Client: How does a helical binder grip a site where greasy methionines lie on exposed strands among charged and polar side chains?

Consultant: It has to cover the nonpolar surface without stranding charges away from water or a partner. That is the problem on this archaeal 3-hydroxyacyl-ACP dehydratase, FabZ. The structures and outcomes I describe come from computer prediction, not measurement, and real binding may differ.

Client: The target sequence is MRKIDDLKDEKGCLDMNALKQIIPYEYPFLMIDRVEILEKNKIVAIKNVTANEEFFKGHFAGFPIMPGALIVEGMGQAGTLLVRYNLENHYEKDVLAYKIREAKFKEPVFPGMQIKYELALMGQDERGAMLTAVASVNGKEVAEAQMMLAVVSRRDFRSKYSPVYK

The starting minibinder is GERKELADFAAEVALSEAIKAAKNDPNVRDLAERIAKEDLSRSEKIEALEELLSLMPEEEEYKYAREITEFAIEIIKDS

Here is the predicted structure of the unmutated complex.
């Protein structure tokens, strides 16, 4: 199993192929396109918001705006990547949203915009992590939240809640 | 179970940040250390963390510690 640092390019970035080896998300639910910075306590991730996004078909008819809940989902996906970067054997873990606090949506996000997600660890151990998250477009904050992510054994969690796999 | 472990984790993060912020404030540091050592019930822990929050001034150096403490209280209340 490759270490996350070995998936970085020569600039220290993670492209989509690298992300898909780290976090268990796929399009259309994958809400980050690349990582520009990944350090022990900090991640900077990018989402390019295009007119082709599936959620614009319904949100809203005739007036496409990215749903705030999906901006927070992008925060969570960048968050789990940062948490996984600090775990031994991260592929044996599930990283799950436990609580989202103080979610604020300050500006709309339209097709053609690029979101920069900046997350920082407040703390982390084998039980979970507490993080701050800010999303910006062209240097202007569009959303923020605080979140707690739980870290659990993938095998134990999935077998407990999915008896069909016993 | 898992909720109690996460509540304990959240409290530990809050106490650690309060101690870091309280470089020259023994009242904050001493209270945070006592909370960490005591085997408090959930309601006692909430009350103790609320007292800790009241001791931390609304100044820039305490901003993260105050936010984390508020967050931890919410997590414990939900546990």
């Amino acid at each position: 199993m490759r270490k996350i640092d070995d998936l970085k390019d020569e600039k220290g970035c993670l492209d989509m192929n690298a992300l898909k080896q780290i976090i268990p998300y796929e399009y259309p639910f994958l809400m980050i396109d690349r990582v520009e910075i990944l350090e022990k306590n900090k991640i900077v991730a990018i989402k390019n918001v295009t007119a082709n996004e599936e959620f614009f078909k319904g949100h809203f008819a005739g007036f496409p705006i990215m749903p705030g809940a999906l901006i927070v989902e992008g925060m969570g996906q960048a968050g789990t990547l940062l948490v996984r970067y600090n775990l031994e054997n991260h592929y044996e873990k599930d990283v799950l949203a436990y609580k989202i606090r103080e979610a604020k949506f300050k500006e709309p996000v339209f097709p053609g915009m690029q979101i920069k997600y900046e997350l920082a660890l407040m703390g982390q151990d084998e039980r979970g992590a507490m993080l701050t998250a800010v999303a910006s477009v062209n240097g202007k904050e569009v959303a923020e939240a605080q979140m707690m992510l739980a870290v659990v054994s993938r095998r134990d969690f999935r077998s407990k809640y999915s008896p069909v796999y016993k | 179970g898992e909720r109690k472990e996460l509540a304990d984790f959240a409290a530990e993060v809050a106490l650690s940040e309060a101690i870091k912020a309280a470089k020259n404030d023994p009242n904050v540091r001493d209270l945070a250390e006592r909370i960490a050592k005591e085997d408090l019930s959930r309601s006692e822990k909430i009350e103790a963390l609320e007292e800790l929050l009241s001791l931390m001034p609304e100044e820039e150096e305490y901003k993260y510690a105050r936010e984390i403490t508020e967050f931890a209280i919410e997590i414990i209340k939900d546990s």

Where do they meet?

Consultant: Binder helices 1 and 4 lie across the target's strands, covering M122, M130 and M148, with K99, R101 and the loop residue R127 alongside. The binder has 79 residues, so any higher number belongs to the target. We compare each mutant with the parent sequence, meaning the best design so far.

Client: What is the expected binding outcome of E5W+E74Y?

Consultant: Much weaker binding is predicted. In the parent, E5 on helix 1 grazes the target's R127, and E74 on helix 4 forms a salt bridge with R101. Tyrosine cannot supply that charge, but the mutant has no reliable pose, so I cannot say which substitution is responsible.

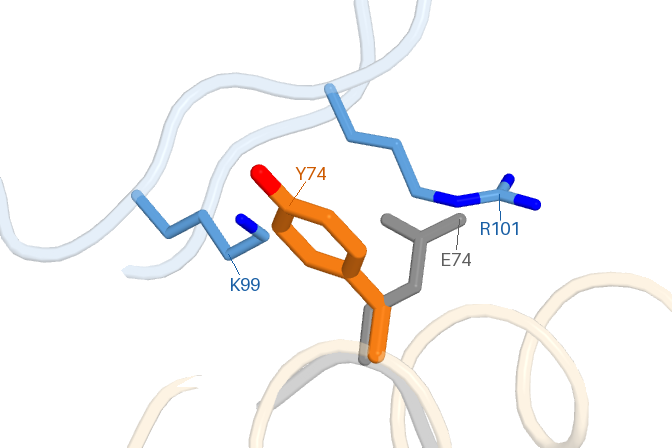
E74Y near target K99 and R101, overlaid on the parent's pose, with the old side chain gray, the new one orange and target residues blue. These views use one predicted model apiece and draw its polar contacts as dashes; some don't hold up in repeat predictions, and the text doesn't count them.

Client: Hypothetically, would E67Q+F71L make binding worse or better?

Consultant: Better, by prediction. On helix 4, Q67 settles against the target's Q146, which E67 only brushed. L71 gives up M148 but keeps phenylalanine's contacts with K99, R101, M130, Q146 and M147. Binder E17, Y64 and I68 gain packing, while F9 leaves M130. The smaller leucine may let the helix seat more closely, though either substitution could be helping. This becomes the parent sequence.

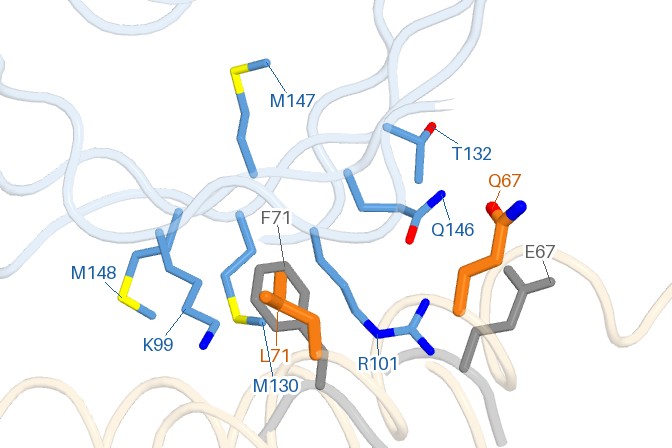
F71L and E67Q among target K99, R101, M130, Q146 and M148.

Client: Is the binder worse than this parent after Q67F+A72W?

Consultant: Yes, it is predicted to bind far worse, with no dependable pose. Q67 rested on the target's polar Q146, and A72, also on helix 4, just reached M130. Two aromatic rings may be more than that space can hold.

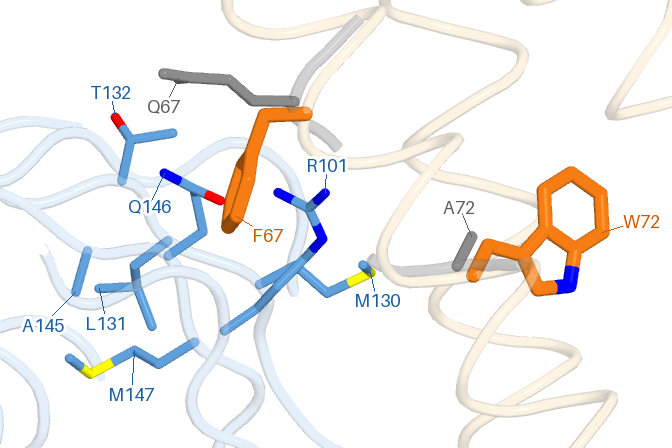
Q67F and A72W near target M130, T132 and Q146, overlaid on the parent's pose.

Client: What should I expect from E12N+K63L?

Consultant: Probably diminished binding, going by the prediction. E12 on helix 1 pairs with the target's R127, despite the like charge of D125 nearby, and K63 on helix 4 skims E144. Neither replacement keeps a steady contact, and binder F9 trades R127 for M130. Losing the salt bridge plausibly loosens the hold on the loop.

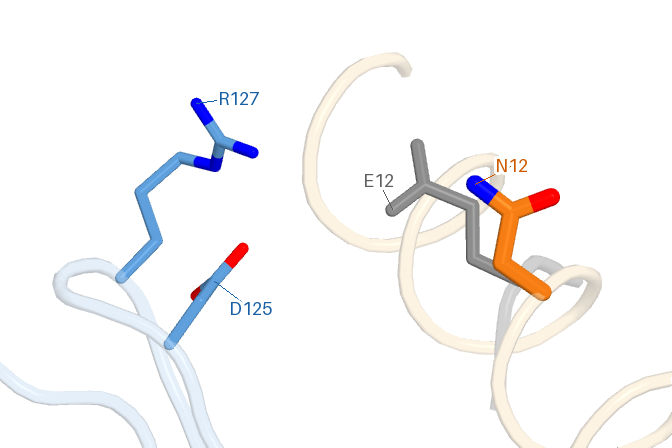
E12N beside target D125 and R127.

Client: Would I68N+E74Y hurt or help?

Consultant: It is expected to hurt greatly, and no trustworthy pose emerges. I68 on helix 4 covers the target's M122, M130 and T132, a largely nonpolar patch ill suited to asparagine. E74 bridges both K99 and R101 in this parent. Tyrosine at 74 again accompanies a large loss, but never appears alone.

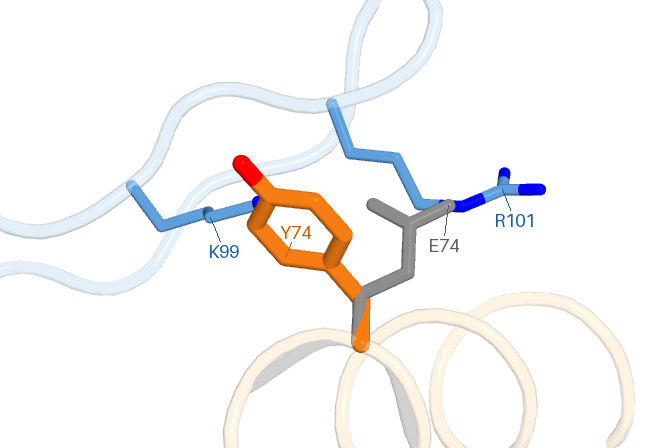
E74Y near target K99 and R101, overlaid on the parent's pose.

Client: Does E2L+E17Q leave a worse binder than the parent?

Consultant: No, it is predicted to bind better. On helix 1, E2 had no steady contact, and L2 lightly touches the target's V152. Q17 keeps glutamate's packing on M122 and adds a hydrogen bond to its backbone. An amide can donate such a bond where a carboxylate cannot, which makes Q17 the likelier contributor. Both substitutions pass into the new parent sequence.

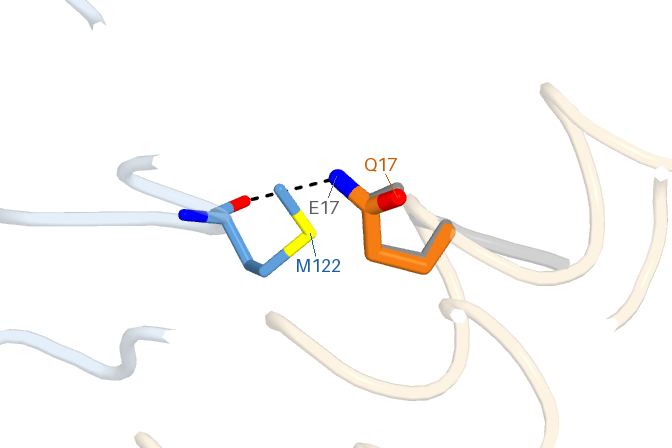
E17Q beside target M122.

Client: What outcome is expected for A10M+L71A?

Consultant: A large drop in predicted binding. M10 on helix 1 extends alanine's contact with the target's M130 to include M148. But A71 retains only R101 from leucine's broad footprint, and binder V13, I68 and K63 each lose a contact. I suspect a hollow at 71, perhaps with crowding at 10.

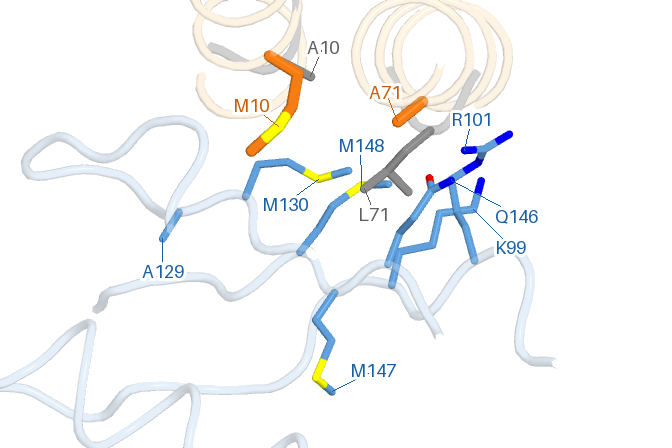
L71A and A10M among target K99, R101, M130, Q146 and M148.

Client: Would E70A+E74D make it worse or better?

Consultant: Neither, in the model. A70 on helix 4 still lies against the target's R101, without the salt bridge. The shorter D74 loses K99 but remains paired with R101. One acid facing that arginine may be enough. The parent sequence stays.

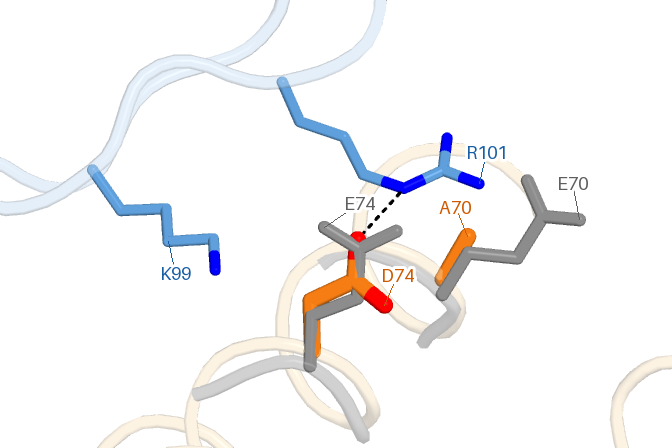
E74D and E70A facing target K99 and R101.

Client: Is binding worse after F9M+E70Y?

Consultant: No, it is predicted to be about the same. M9 on helix 1 keeps phenylalanine's contacts with target Q124, D125, R127, G128, A129 and M148, dropping only G123. A flexible nonpolar chain can apparently replace the ring. Y70 leans on R101 without pairing charges. Binder E5 gains a backbone hydrogen bond to R127, while the K63–E144 and E74–K99 salt bridges lapse. We keep the parent.

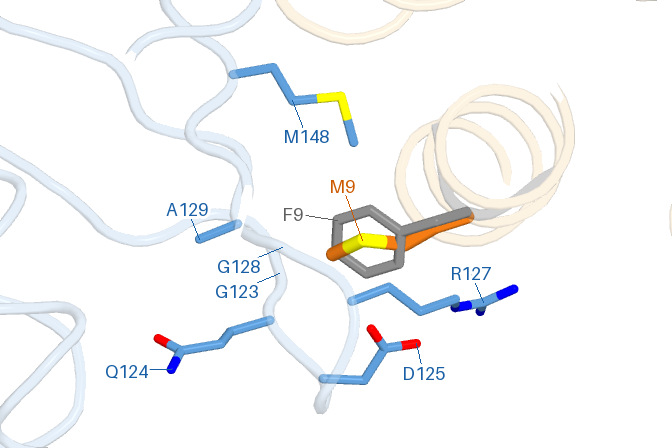
F9M against target G123, Q124, D125, R127, G128, A129 and M148.

Client: What is the likely result of F9D+I75M?

Consultant: Far weaker binding is expected, and the pose becomes uncertain. Aspartate would put a charge into F9's close-packed spot, beside the target's acidic D125. I75 on helix 4 rests on Y98, K99 and M148, and methionine changes that shape. Chemically I suspect the aspartate more, but the two are not separated.

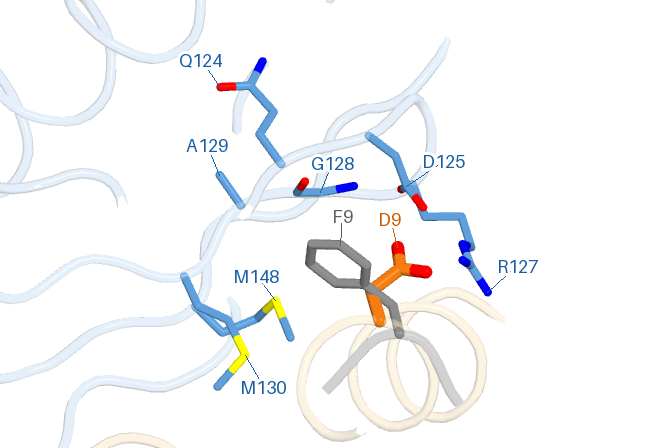
F9D near target D125, R127 and M148, overlaid on the parent's pose.

Client: Would E5L+Q17W weaken or strengthen binding?

Consultant: The prediction is a sharp weakening. L5 only grazes the target's R127, where E5 now packs. W17 still contacts M122 but loses the backbone hydrogen bond, while binder K63 loses E144 and I68 loses T132. Added hydrophobic bulk seems a poor replacement for well-placed polar groups.

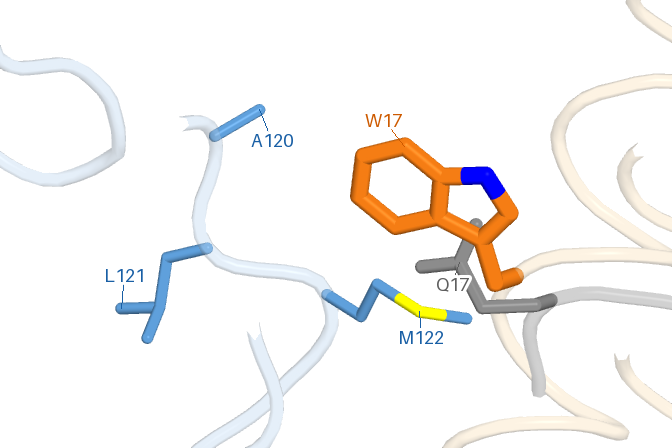
Q17W beside target A120, L121 and M122.

Client: Is R3F+E12P worse than the parent?

Consultant: Yes, it is expected to bind worse. F3 on helix 1 packs against the target's Y98, which R3 hardly reached. P12 loses the R127 salt bridge and could distort the helix, and binder L71 and I75 each shed a contact. As with asparagine at 12, F9 trades R127 for M130, suggesting that E12 helps hold the loop.

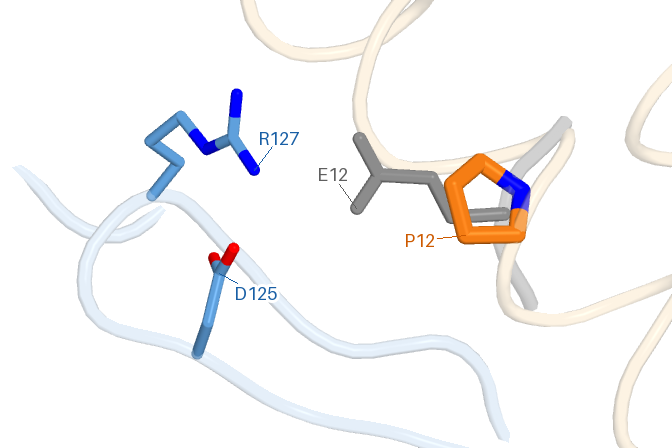
E12P beside target D125 and R127.

Client: What do you expect of Q17E+I68L?

Consultant: Greatly diminished binding, as modelled. E17 loses the hydrogen bond and scarcely meets the target's M122. L68 keeps M122 and M130 but misses T132, while binder L71 slips off Q146 and M147 and K63 loses E144. An earlier parent tolerated glutamate at 17, so leucine's different branching may also matter.

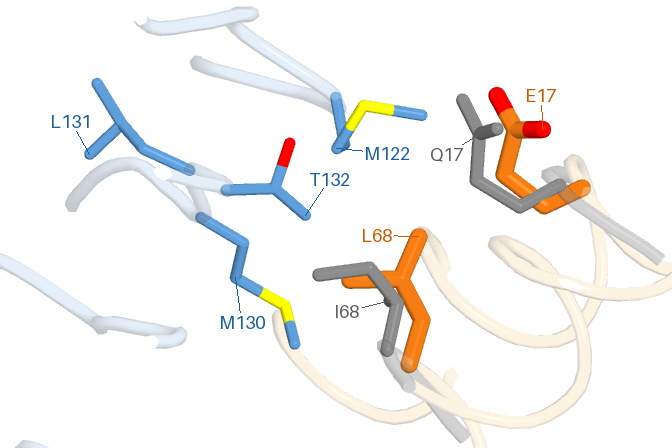
I68L and Q17E near target M122, M130 and T132.

Client: Hypothetically, is F9Y+A10F worse or better?

Consultant: Much worse, according to the prediction, with no credible pose. Tyrosine adds a hydroxyl where F9 fits against the target's loop, and phenylalanine puts a ring where little A10 meets M130. Either could crowd helix 1 off the surface.

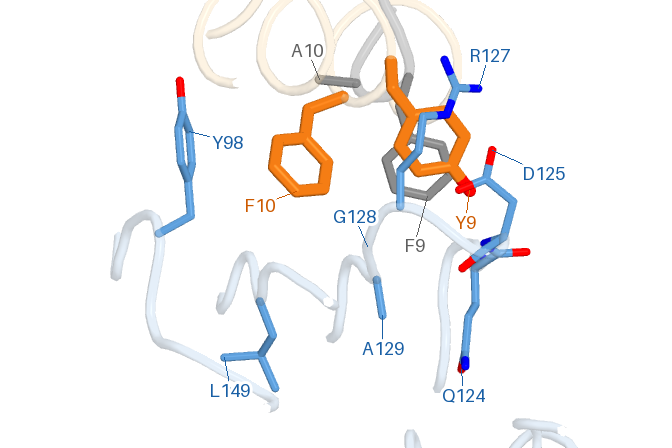
F9Y and A10F near target Y98, R127, G128 and A129, overlaid on the parent's pose.

Client: Does V13S+Q67K bind worse than the parent?

Consultant: Yes, in the model it does. V13 on helix 1 covers the target's M122, G123 and M130, whereas serine only brushes the last two. K67 keeps Q146 and gains salt bridges to E102 and E144, but sits near the positive K104, and binder K63 loses E144. The exposed charge pairs may not repay the lost nonpolar packing.

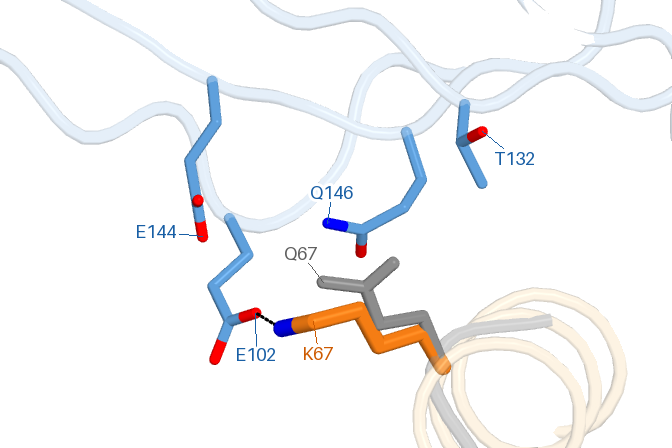
Q67K near target E102, T132, E144 and Q146.

Client: What is the outlook for L2F+A72I?

Consultant: A steep loss of binding is predicted, with no reliable pose. L2 and A72 only graze the target's V152 and M130, respectively, so their contacts explain little. The branched isoleucine might disturb the binder's own packing.

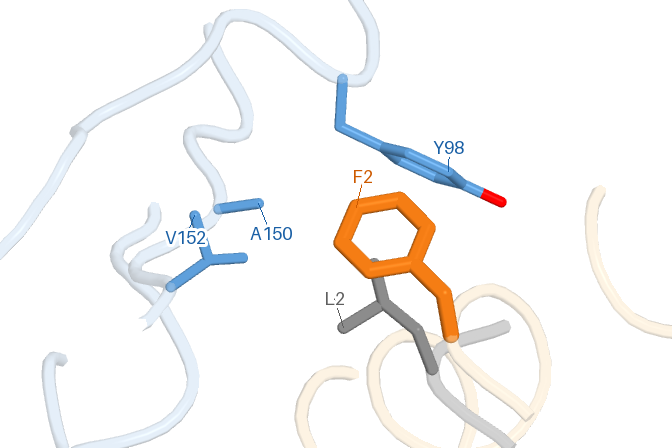
L2F near target Y98, A150 and V152.

Client: Would A10W+A72M make things worse or better?

Consultant: Far worse, as predicted, and the binder cannot be placed with confidence. Both alanines lie by the target's M130, where larger side chains may lack room. Every mutant enlarging either has fared poorly, though always with a second substitution.

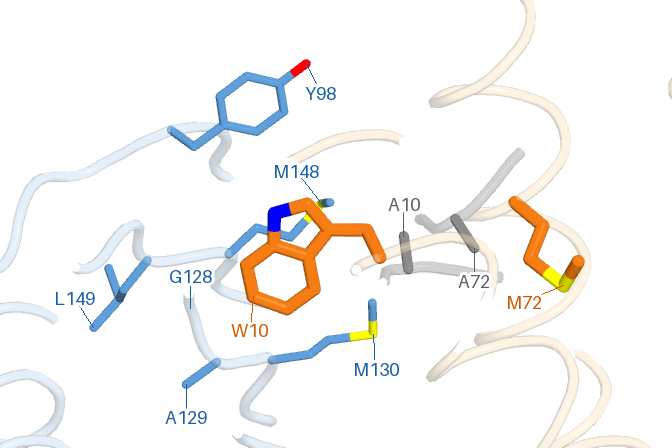
A10W and A72M near target Y98, M130 and M148.

Client: Is the binder worse after L71E+I75D?

Consultant: Yes, it is expected to bind far worse. E71 forms a salt bridge with the target's R101 and D75 with K99, but the old packing on Y98, M130, Q146, M147 and M148 disappears. Binder Q67 gains a hydrogen bond to Q146, yet L6, A10 and V13 lose contacts. These positions seem to serve better by covering nonpolar surface than by matching charge.

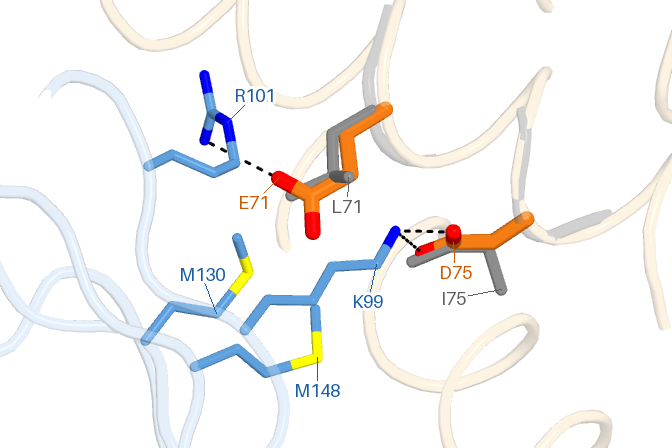
L71E and I75D near target K99, R101, M130 and M148, with the parent overlaid on the mutant's pose.

Client: Which design comes out best overall?

Consultant: The one carrying E2L+E17Q+E67Q+F71L, which has a confidently modelled interface and is predicted to bind far better than the start.

Its sequence is GLRKELADFAAEVALSQAIKAAKNDPNVRDLAERIAKEDLSRSEKIEALEELLSLMPEEEEYKYARQITELAIEIIKDS

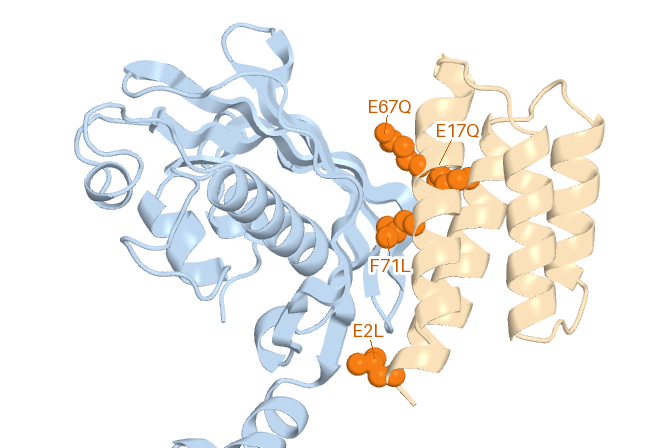
The final complex, with the target pale blue, the binder pale orange and side chains that differ from the start as orange spheres.

Client: What does this target want from a binder?

Consultant: The predictions favor a snug nonpolar center, although paired substitutions make each position's role an inference. Binder V13, I68, L71 and I75 cover the target's methionines, L6 rests on Y98 and R127, and phenylalanine or methionine at 9 fits against the loop. Alanine seems to suit 10 and 72.

Around that center, they favor glutamine at 17 for the backbone of M122, glutamine at 67 against Q146, glutamate at 12 for R127 and an acid at 74 for R101. Position 70 appears permissive. They argue against bulk at 10, 17 or 72, against shrinking the central side chains or making them polar, and against trading nonpolar packing for extra salt bridges.